Biochemist: What surface does this antibody Fv cover on the phage tail assembly protein of Xylella fastidiosa?

The target is: MTGPTTDTPYLREAEGGVRITFASPVSINGTTVNELWMREPTAGDMKRSFALPGNEGERELRIFSNLLEVAPEALETFSLRNYKRLQEAFLIFIE

The starting binder is: VH: QVQLVQSGAEVKKPGASVKVSCKAFGYTEEIYFIHWVRQAPGQGLEWVGWIFNLFGLGRYAQKFQGRVTMTRDTSISTAYMELSRLRSDDTAVYYCARRAIFGDPSDYSWGQGTMVTVSS VL: DIQMTQSPSSVSASVGDRVTIACQASQYISNRLNWYQQRPGKAPQLLIYKASNLQSGVPSRFSGSGSGTDFTLTINSLQPEDFATYYCQQYSVRQSTFGGGTKLEIK

The predicted pose of the binder on its target:
Amino acid sequence: MTGPTTDTPYLREAEGGVRITFASPVSINGTTVNELWMREPTAGDMKRSFALPGNEGERELRIFSNLLEVAPEALETFSLRNYKRLQEAFLIFIE
Amino acid sequence: QVQLVQSGAEVKKPGASVKVSCKAFGYTEEIYFIHWVRQAPGQGLEWVGWIFNLFGLGRYAQKFQGRVTMTRDTSISTAYMELSRLRSDDTAVYYCARRAIFGDPSDYSWGQGTMVTVSS
Amino acid sequence: DIQMTQSPSSVSASVGDRVTIACQASQYISNRLNWYQQRPGKAPQLLIYKASNLQSGVPSRFSGSGSGTDFTLTINSLQPEDFATYYCQQYSVRQSTFGGGTKLEIK
Repeated sequence: MTGPTTDTPYLREAEGGVRITFASPVSINGTTVNELWMREPTAGDMKRSFALPGNEGERELRIFSNLLEVAPEALETFSLRNYKRLQEAFLIFIE
Repeated sequence: QVQLVQSGAEVKKPGASVKVSCKAFGYTEEIYFIHWVRQAPGQGLEWVGWIFNLFGLGRYAQKFQGRVTMTRDTSISTAYMELSRLRSDDTAVYYCARRAIFGDPSDYSWGQGTMVTVSS
Repeated sequence: DIQMTQSPSSVSASVGDRVTIACQASQYISNRLNWYQQRPGKAPQLLIYKASNLQSGVPSRFSGSGSGTDFTLTINSLQPEDFATYYCQQYSVRQSTFGGGTKLEIK
């Protein structure tokens, strides 16, 4: 895996996952951080996320919660700019 | 086998909008991209954008930013491309194409194309 | 957006000939490049993905090579059904771009 593309400089592939630098700090369990690491999803991760009830938005939060090891409630507080970086990080794995 | 069936041809006046649909049949994968590609008469292929079905997230070529919106309705396995403020140089055949994610990476299906004609 | 420069724009050749078609990316794209064949009035068909991998059902006379910015499609021993237009396409998480196309005609 190589470093970030010209399109997404805030994403860096590292240690079998993607390191995400946020546009502004985020709060995780009362701690302020500037970045998170997302592990690579497996087919099993996706299968389990579809097996549970809930709408598309709830499923998306469960996917990110699992891959980042962050509670869904914390993710709900992210700015849309920071949240979009999570979505883009996920897309790196399925390119 | 995935089969993509697109909505029928459209004739529009300049300034109008068009919404093209792309319905998938026979697919087994929950996660995929739908790409939209157009081809003006006698010209080459031009990428318009994609939508990622899981997130409903779209990305568009720079020249279409602000004029195109890509959406989907997962309950009926259908993706949409809406192009607004049409001009005569938007006259083209518009294709959708589906790329599988967890299946065979070469699995790639094209719709039959939708002719959109923009004339005054 | 990344620009794809495809050459030549057209080529005349005979059955049995070997033809090469080139694409150059304006930026490094690793191996994220596809090749397509399009016959008149038909949707494009994928030939090569990830620069060098043959799509299922594509004859072995087709091959792709290259990485980084310079890529080549080669057709060995042309057949009558190979006279068509060929396109390269780069892709990433944010955007995709096609080359201008190469029309392969019977000499």

Structural biologist: A mostly helical patch, with hydrophobic Met46, Phe50, Ile63, Phe64, Phe90, Leu91 and Ile94 alongside acidic Glu56, Glu60, Glu88 and Glu95. Binder residues take H: or L: for the heavy or light chain, and target residues have no prefix. Numbering runs sequentially along each chain, without an antibody scheme. Every structure and every verdict on binding is a computed prediction rather than a measurement.

Biochemist: The first round is H:F52R, in CDR-H2, where H:Phe52 rests against Phe90, Leu91 and Ile94. Does it make the binder stick better?

Structural biologist: No, predicted binding is far worse, and the starting design remains the incumbent, our best so far. The variant has no reliable pose, but burying a charge among those hydrophobic residues is probably costly.

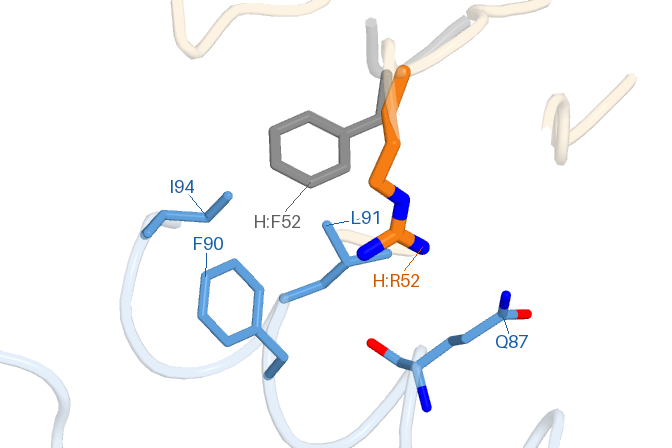
H:F52R is laid onto the earlier pose near Phe90, Leu91 and Ile94, with the old side chain gray, the new one orange and target residues blue. Here and below, any dashes link polar atoms that lie close in one sampled model; a bond that most other predictions lack is treated as absent in the text.

Biochemist: Could H:F52Y, at that same contact, weaken the interaction?

Structural biologist: Yes, it is predicted to, so phenylalanine stays. The pose shifts, and tyrosine keeps Phe90 and Ile94 but loses Leu91. Even one added hydroxyl seems unwelcome on this nonpolar surface.

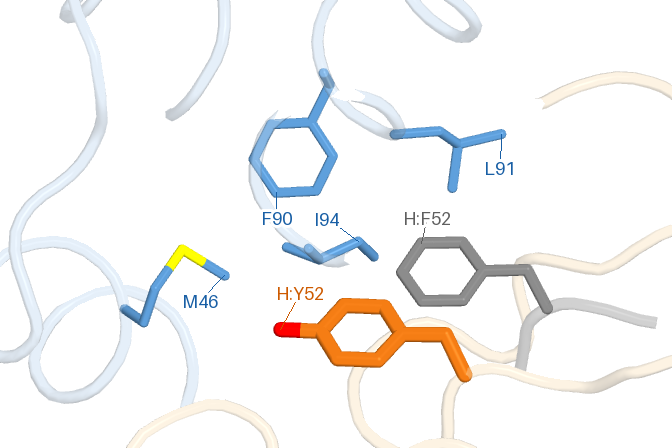
H:F52Y is shown with Met46, Phe90, Leu91 and Ile94.

Biochemist: H:Glu29, in CDR-H1, has no persistent target contact. Is H:E29L tolerated without loss of affinity?

Structural biologist: Yes, with predicted affinity about unchanged, so the incumbent stands. Leucine does not engage the target either, which likely explains the tolerance. A salt bridge appears between L:Arg32 and Glu95, without evident benefit.

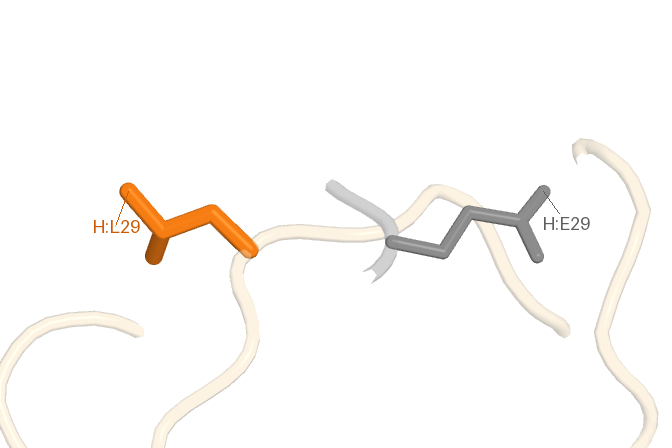
H:E29L is shown with the old binder laid onto the new pose and no target residue near enough to draw.

Biochemist: H:Phe33 touches Ile94, H:Leu54 lies against Phe50 and Ile63, and H:Arg59 forms a salt bridge with Glu88. What do H:F33S, H:L54I and H:R59I together do to binding?

Structural biologist: Nothing notable; modelled binding holds steady, and none is kept. Serine loses Ile94, H:Ile54 retains only Phe50, and H:Ile59 trades the salt bridge for contact with Leu91. That new hydrophobic packing may offset the losses.

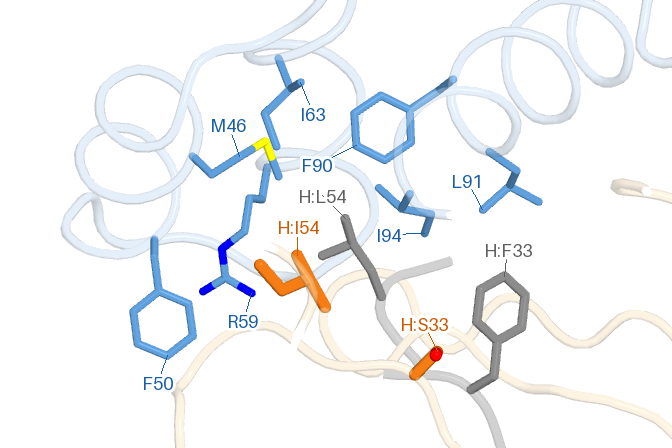
H:L54I and H:F33S appear with target residues including Phe50, Ile63 and Ile94.

Biochemist: Does H:L54F alone, replacing that leucine on Phe50 and Ile63, enhance affinity over the incumbent?

Structural biologist: No, predicted affinity is comparable, and leucine stays. The ring reaches Met46, Phe50 and the target's Arg59, with a backbone hydrogen bond to that arginine. However, its Ile63 contact goes, as does the hydrogen bond from framework H:Thr74 to Glu56, so the changes may cancel.

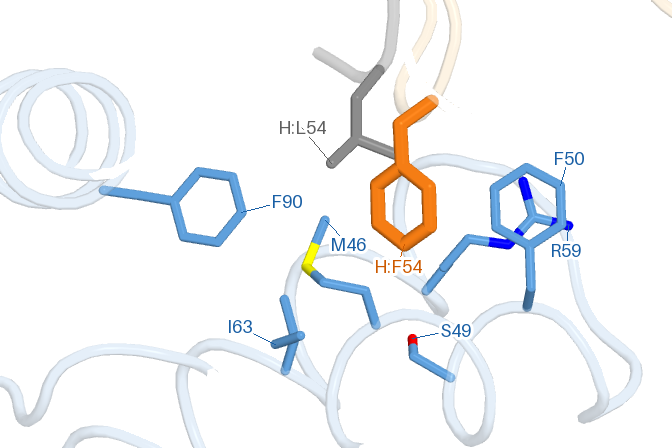
H:L54F is shown near the target's Met46, Phe50, Arg59 and Ile63.

Biochemist: Next come H:I31V, H:D104E and L:Q95P. H:Ile31 in CDR-H1 touches Met46 and Phe50, while the others, in CDR-H3 and CDR-L3, make no lasting contact. Does this binder stick better?

Structural biologist: Yes, predicted binding improves, and all three substitutions enter the new incumbent. Valine keeps only Phe50, and the other two remain out of contact. Elsewhere, Glu95 gains a hydrogen bond from H:Trp50 and a salt bridge from L:Arg94. Proline might stiffen its loop and position that arginine, but no single substitution can take the credit.

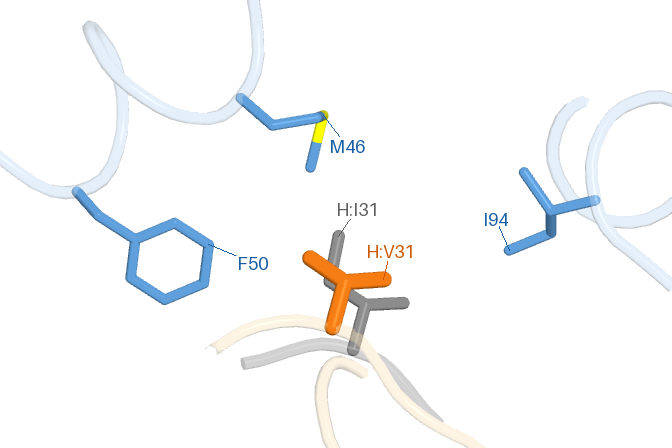
H:I31V is shown with Met46, Phe50 and Ile94.

Biochemist: With H:Val31 now resting on Phe50, could H:V31K weaken the interaction?

Structural biologist: Yes, the prediction is much weaker binding, so valine stays. No trustworthy pose emerges. Presumably lysine's charge is poorly accommodated beside Phe50, and the target's nearby Arg59 may repel it.

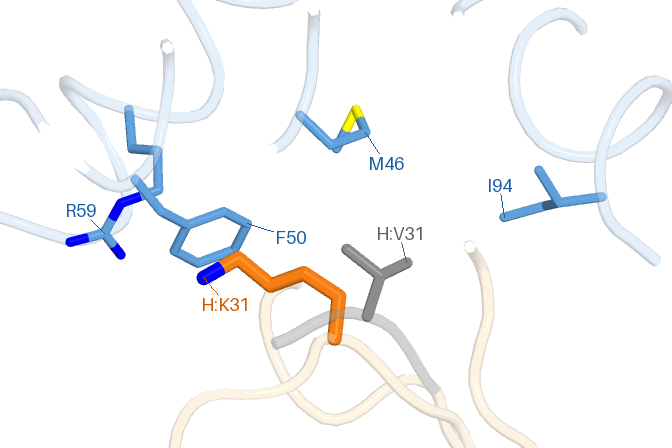
H:V31K is laid onto the earlier pose near the target's Met46, Phe50 and Arg59.

Biochemist: In the incumbent, H:Phe33 touches Leu91, Ile94 and Glu95; H:Leu54 touches Phe50, Ile63 and Phe90; and H:Phe102, in CDR-H3, covers Ala43 and Met46. Are H:F33S, H:L54G and H:F102W tolerated together?

Structural biologist: No, predicted affinity drops, and the set is discarded. In a shifted pose, serine and glycine only graze the target, while tryptophan meets Met46 and Lys47. Removing two substantial hydrophobic side chains plausibly costs packing, though the three effects cannot be separated.

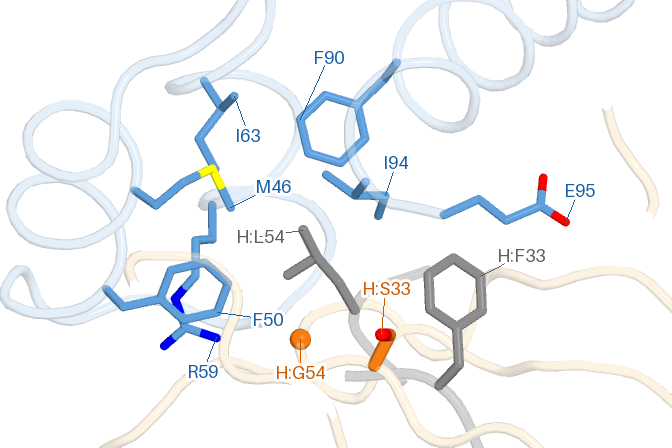
H:L54G and H:F33S appear near Phe50, Ile63, Phe90 and Ile94.

Biochemist: H:Phe55, in CDR-H2, sits among Glu60, Phe64, Gln87 and Phe90. What does H:F55M do to binding?

Structural biologist: It weakens predicted binding, so the incumbent holds. Methionine contacts Glu60, Ile63 and Phe90 but misses Phe64 and Gln87, and neighbouring H:Leu54 loses Ile63 and Phe90. A flexible chain probably fills this site less well than a broad, rigid ring.

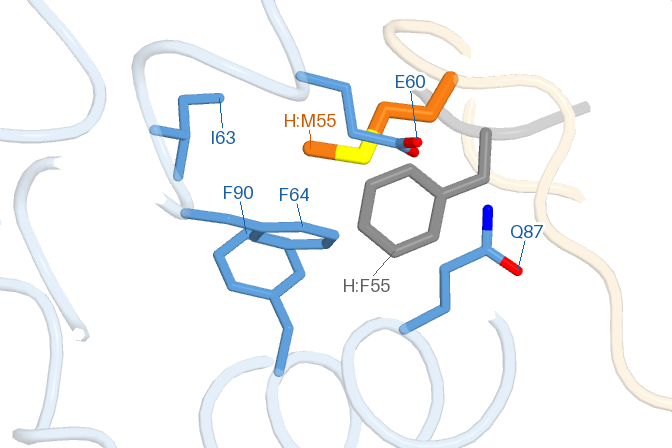
H:F55M is shown with Glu60, Ile63, Phe64, Gln87 and Phe90.

Biochemist: Now H:F52V, H:F102W and L:R94Y. They replace the ring on Phe90, Leu91 and Ile94, the ring on Ala43 and Met46, and the arginine paired with Glu95, respectively. Is affinity enhanced?

Structural biologist: No, computed affinity is greatly diminished, and none carries forward. The pose shifts, and valine merely brushes Ile94. Tryptophan adds Pro41, while tyrosine reaches Pro4 and Thr6 and swaps the Glu95 salt bridge for a hydrogen bond. Earlier rounds make the loss of H:Phe52 a suspect, although it is not isolated here.

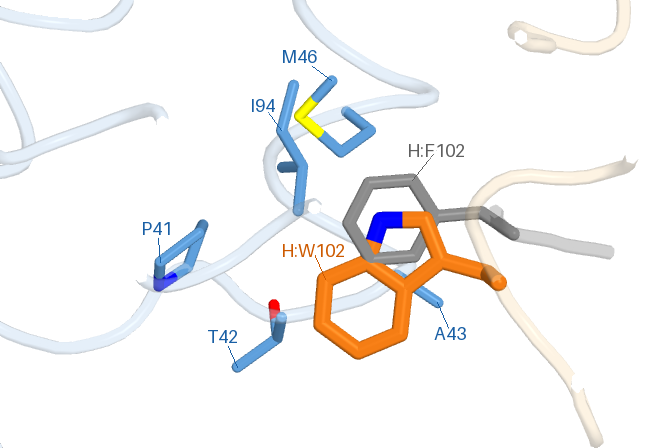
H:F102W is shown near Pro41, Ala43 and Met46.

Biochemist: H:Val31 touches Phe50, H:Phe55 occupies its site by Phe64 and Phe90, and L:Arg32 in CDR-L1 skims Glu95. Do H:V31W, H:F55Y and L:R32W make the binder stick better?

Structural biologist: No, predicted binding stays roughly where it was, as does the incumbent. H:Trp31 spreads over Phe50, Glu60, Ile63 and Phe90 and hydrogen-bonds to Glu56, H:Tyr55 hydrogen-bonds to Glu60, and L:Trp32 makes no stable contact. The pose is different, so this may be an alternative fit that says little about each substitution in the incumbent's arrangement.

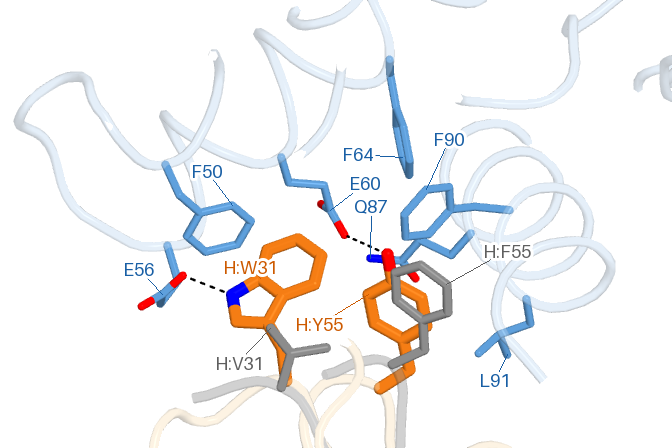
H:F55Y and H:V31W appear near Phe50, Glu56, Glu60 and Phe90, with the old binder laid onto the new pose.

Biochemist: Could L:R94H, removing the CDR-L3 arginine that pairs with Glu95, weaken the interaction?

Structural biologist: Unlikely; it is expected to stay similar, and arginine is retained. Histidine makes no consistent contact, but H:Arg59 switches its salt bridge from Glu88 to Glu95, which may compensate.

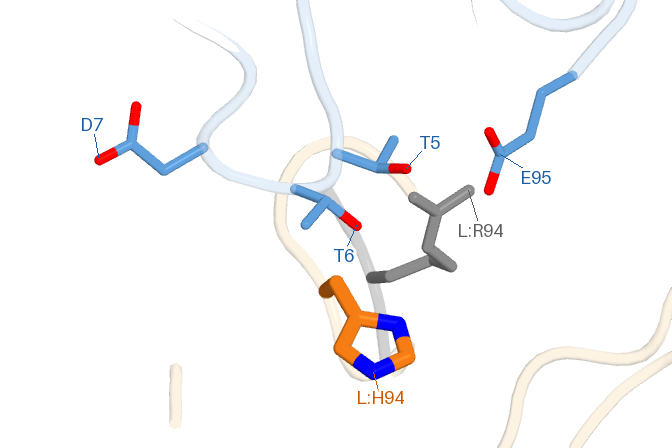
L:R94H is shown with Thr5, Thr6, Asp7 and Glu95.

Biochemist: H:F52Y, H:F55H and H:R99K alter both rings touching Phe90, plus a CDR-H3 arginine that hydrogen-bonds to the backbone of Ile94. Is that tolerated?

Structural biologist: No, predicted affinity falls sharply, and the incumbent stays. The pose is too uncertain for reading contacts. H:F52Y is already unfavourable alone, and a smaller, more polar ring in place of H:Phe55 may compound it. Lysine's share is unknown.

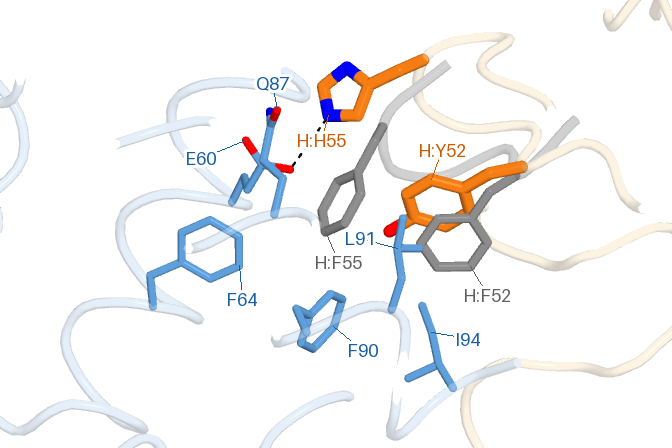
H:F55H and H:F52Y appear near Phe64, Phe90, Leu91 and Ile94.

Biochemist: What do H:F33Y, H:F55L and H:F102V do? Those phenylalanines cover the areas around Ile94, Phe64 and Met46, respectively.

Structural biologist: They weaken modelled binding severely and are dropped. With no dependable pose, I can only infer that shrinking two rings and adding a hydroxyl to another spoils the hydrophobic fit.

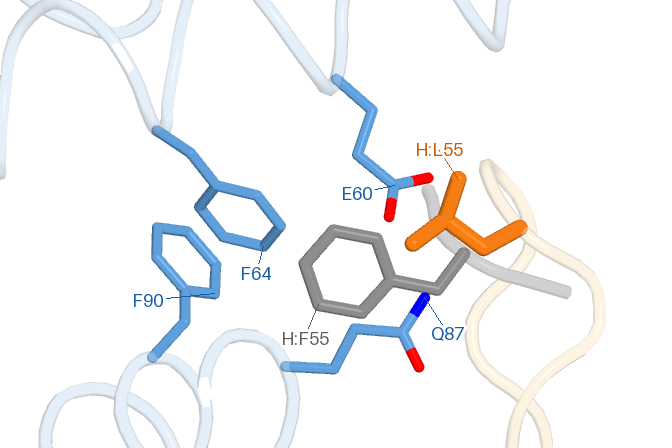
H:F55L is laid onto the earlier pose with Glu60, Phe64, Gln87 and Phe90.

Biochemist: H:Glu30, in CDR-H1, leans on Phe50. Does the H:E30G variant show enhanced affinity over the incumbent?

Structural biologist: Yes, predicted affinity is enhanced, and it becomes the incumbent. Glycine hardly reaches Phe50, but the pose shifts. H:Leu54 gains packing and a backbone hydrogen bond with the target's Arg59 while losing Phe90, H:Phe55 trades Gln87 for Ile63, and H:Phe52 releases Leu91. Glycine may let the loop settle differently, or removing a negative charge may suit this acidic surface.

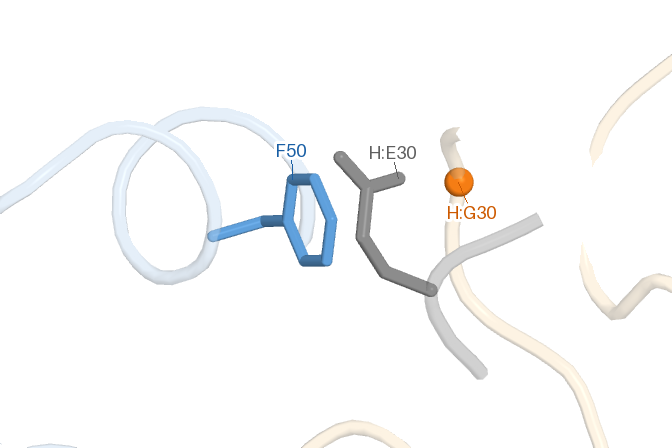
H:E30G is shown with Phe50.

Biochemist: L:Arg94 now forms salt bridges with both Glu88 and Glu95. Does L:R94L make the binder stick better?

Structural biologist: No, predicted binding is far worse, so arginine stays. Leucine finds no steady partner, the pose shifts, and the newly gained contacts of H:Leu54 and H:Phe55 disappear. Histidine's milder effect comes in a design where this arginine bridges only Glu95 and H:Arg59 can step in. The charge probably matters more in the present pose.

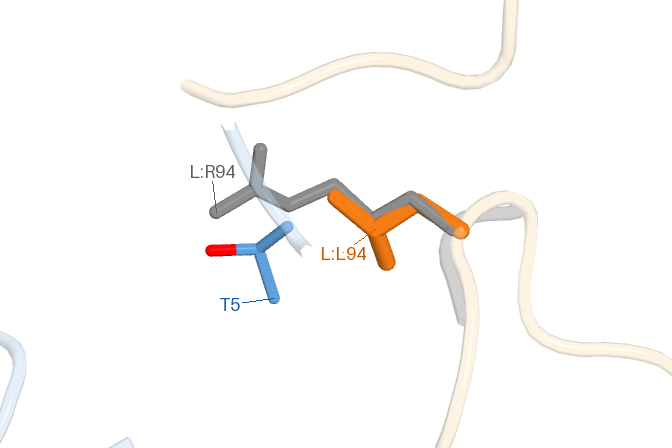
L:R94L appears near Thr5, with the old binder laid onto the new pose.

Biochemist: Which design is best overall?

Structural biologist: The one carrying H:E30G, H:I31V, H:D104E and L:Q95P. It is predicted to bind far better than the start, with moderate confidence in the modelled interface.

Its sequence is: VH: QVQLVQSGAEVKKPGASVKVSCKAFGYTEGVYFIHWVRQAPGQGLEWVGWIFNLFGLGRYAQKFQGRVTMTRDTSISTAYMELSRLRSDDTAVYYCARRAIFGEPSDYSWGQGTMVTVSS VL: DIQMTQSPSSVSASVGDRVTIACQASQYISNRLNWYQQRPGKAPQLLIYKASNLQSGVPSRFSGSGSGTDFTLTINSLQPEDFATYYCQQYSVRPSTFGGGTKLEIK

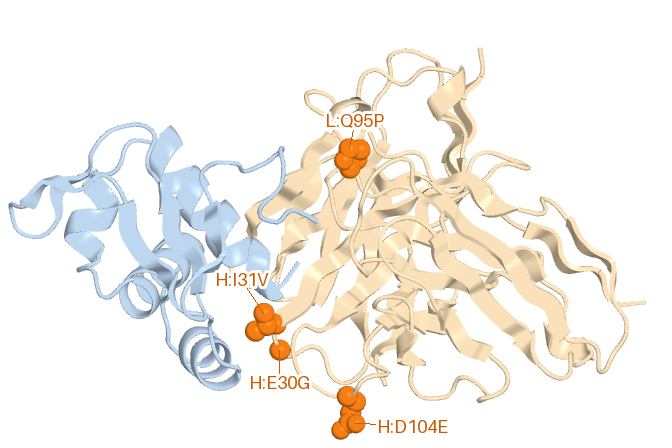
The whole final complex shows the target in pale blue, the binder in pale orange and side chains that differ from the start as orange spheres.

Biochemist: So what does this target want from a binder?

Structural biologist: The predictions favor a hydrophobic centre carried by CDR-H2, with H:Phe52 on Phe90 and Ile94, and H:Phe55 against Ile63, Phe64 and Phe90. No replacement tried improves on phenylalanine at either. H:Leu54 is more forgiving, accepting other sizeable hydrophobic residues. H:Phe33 and H:Phe102 extend the packing, though they are changed only in combinations. In CDR-H1, the favored pair is flexible H:Gly30 and nonpolar H:Val31.

Around that centre, the models favor positive charges and hydrogen-bond donors facing the glutamates: L:Arg94 at Glu88 and Glu95, supported by H:Trp50 at Glu95, H:Arg59 at Glu88 and H:Arg72 at Glu56. They argue against a positive charge in place of H:Val31 or H:Phe52, a hydroxyl on H:Phe52, shrinking the central rings, and replacing L:Arg94 with a nonpolar side chain once it bridges both glutamates.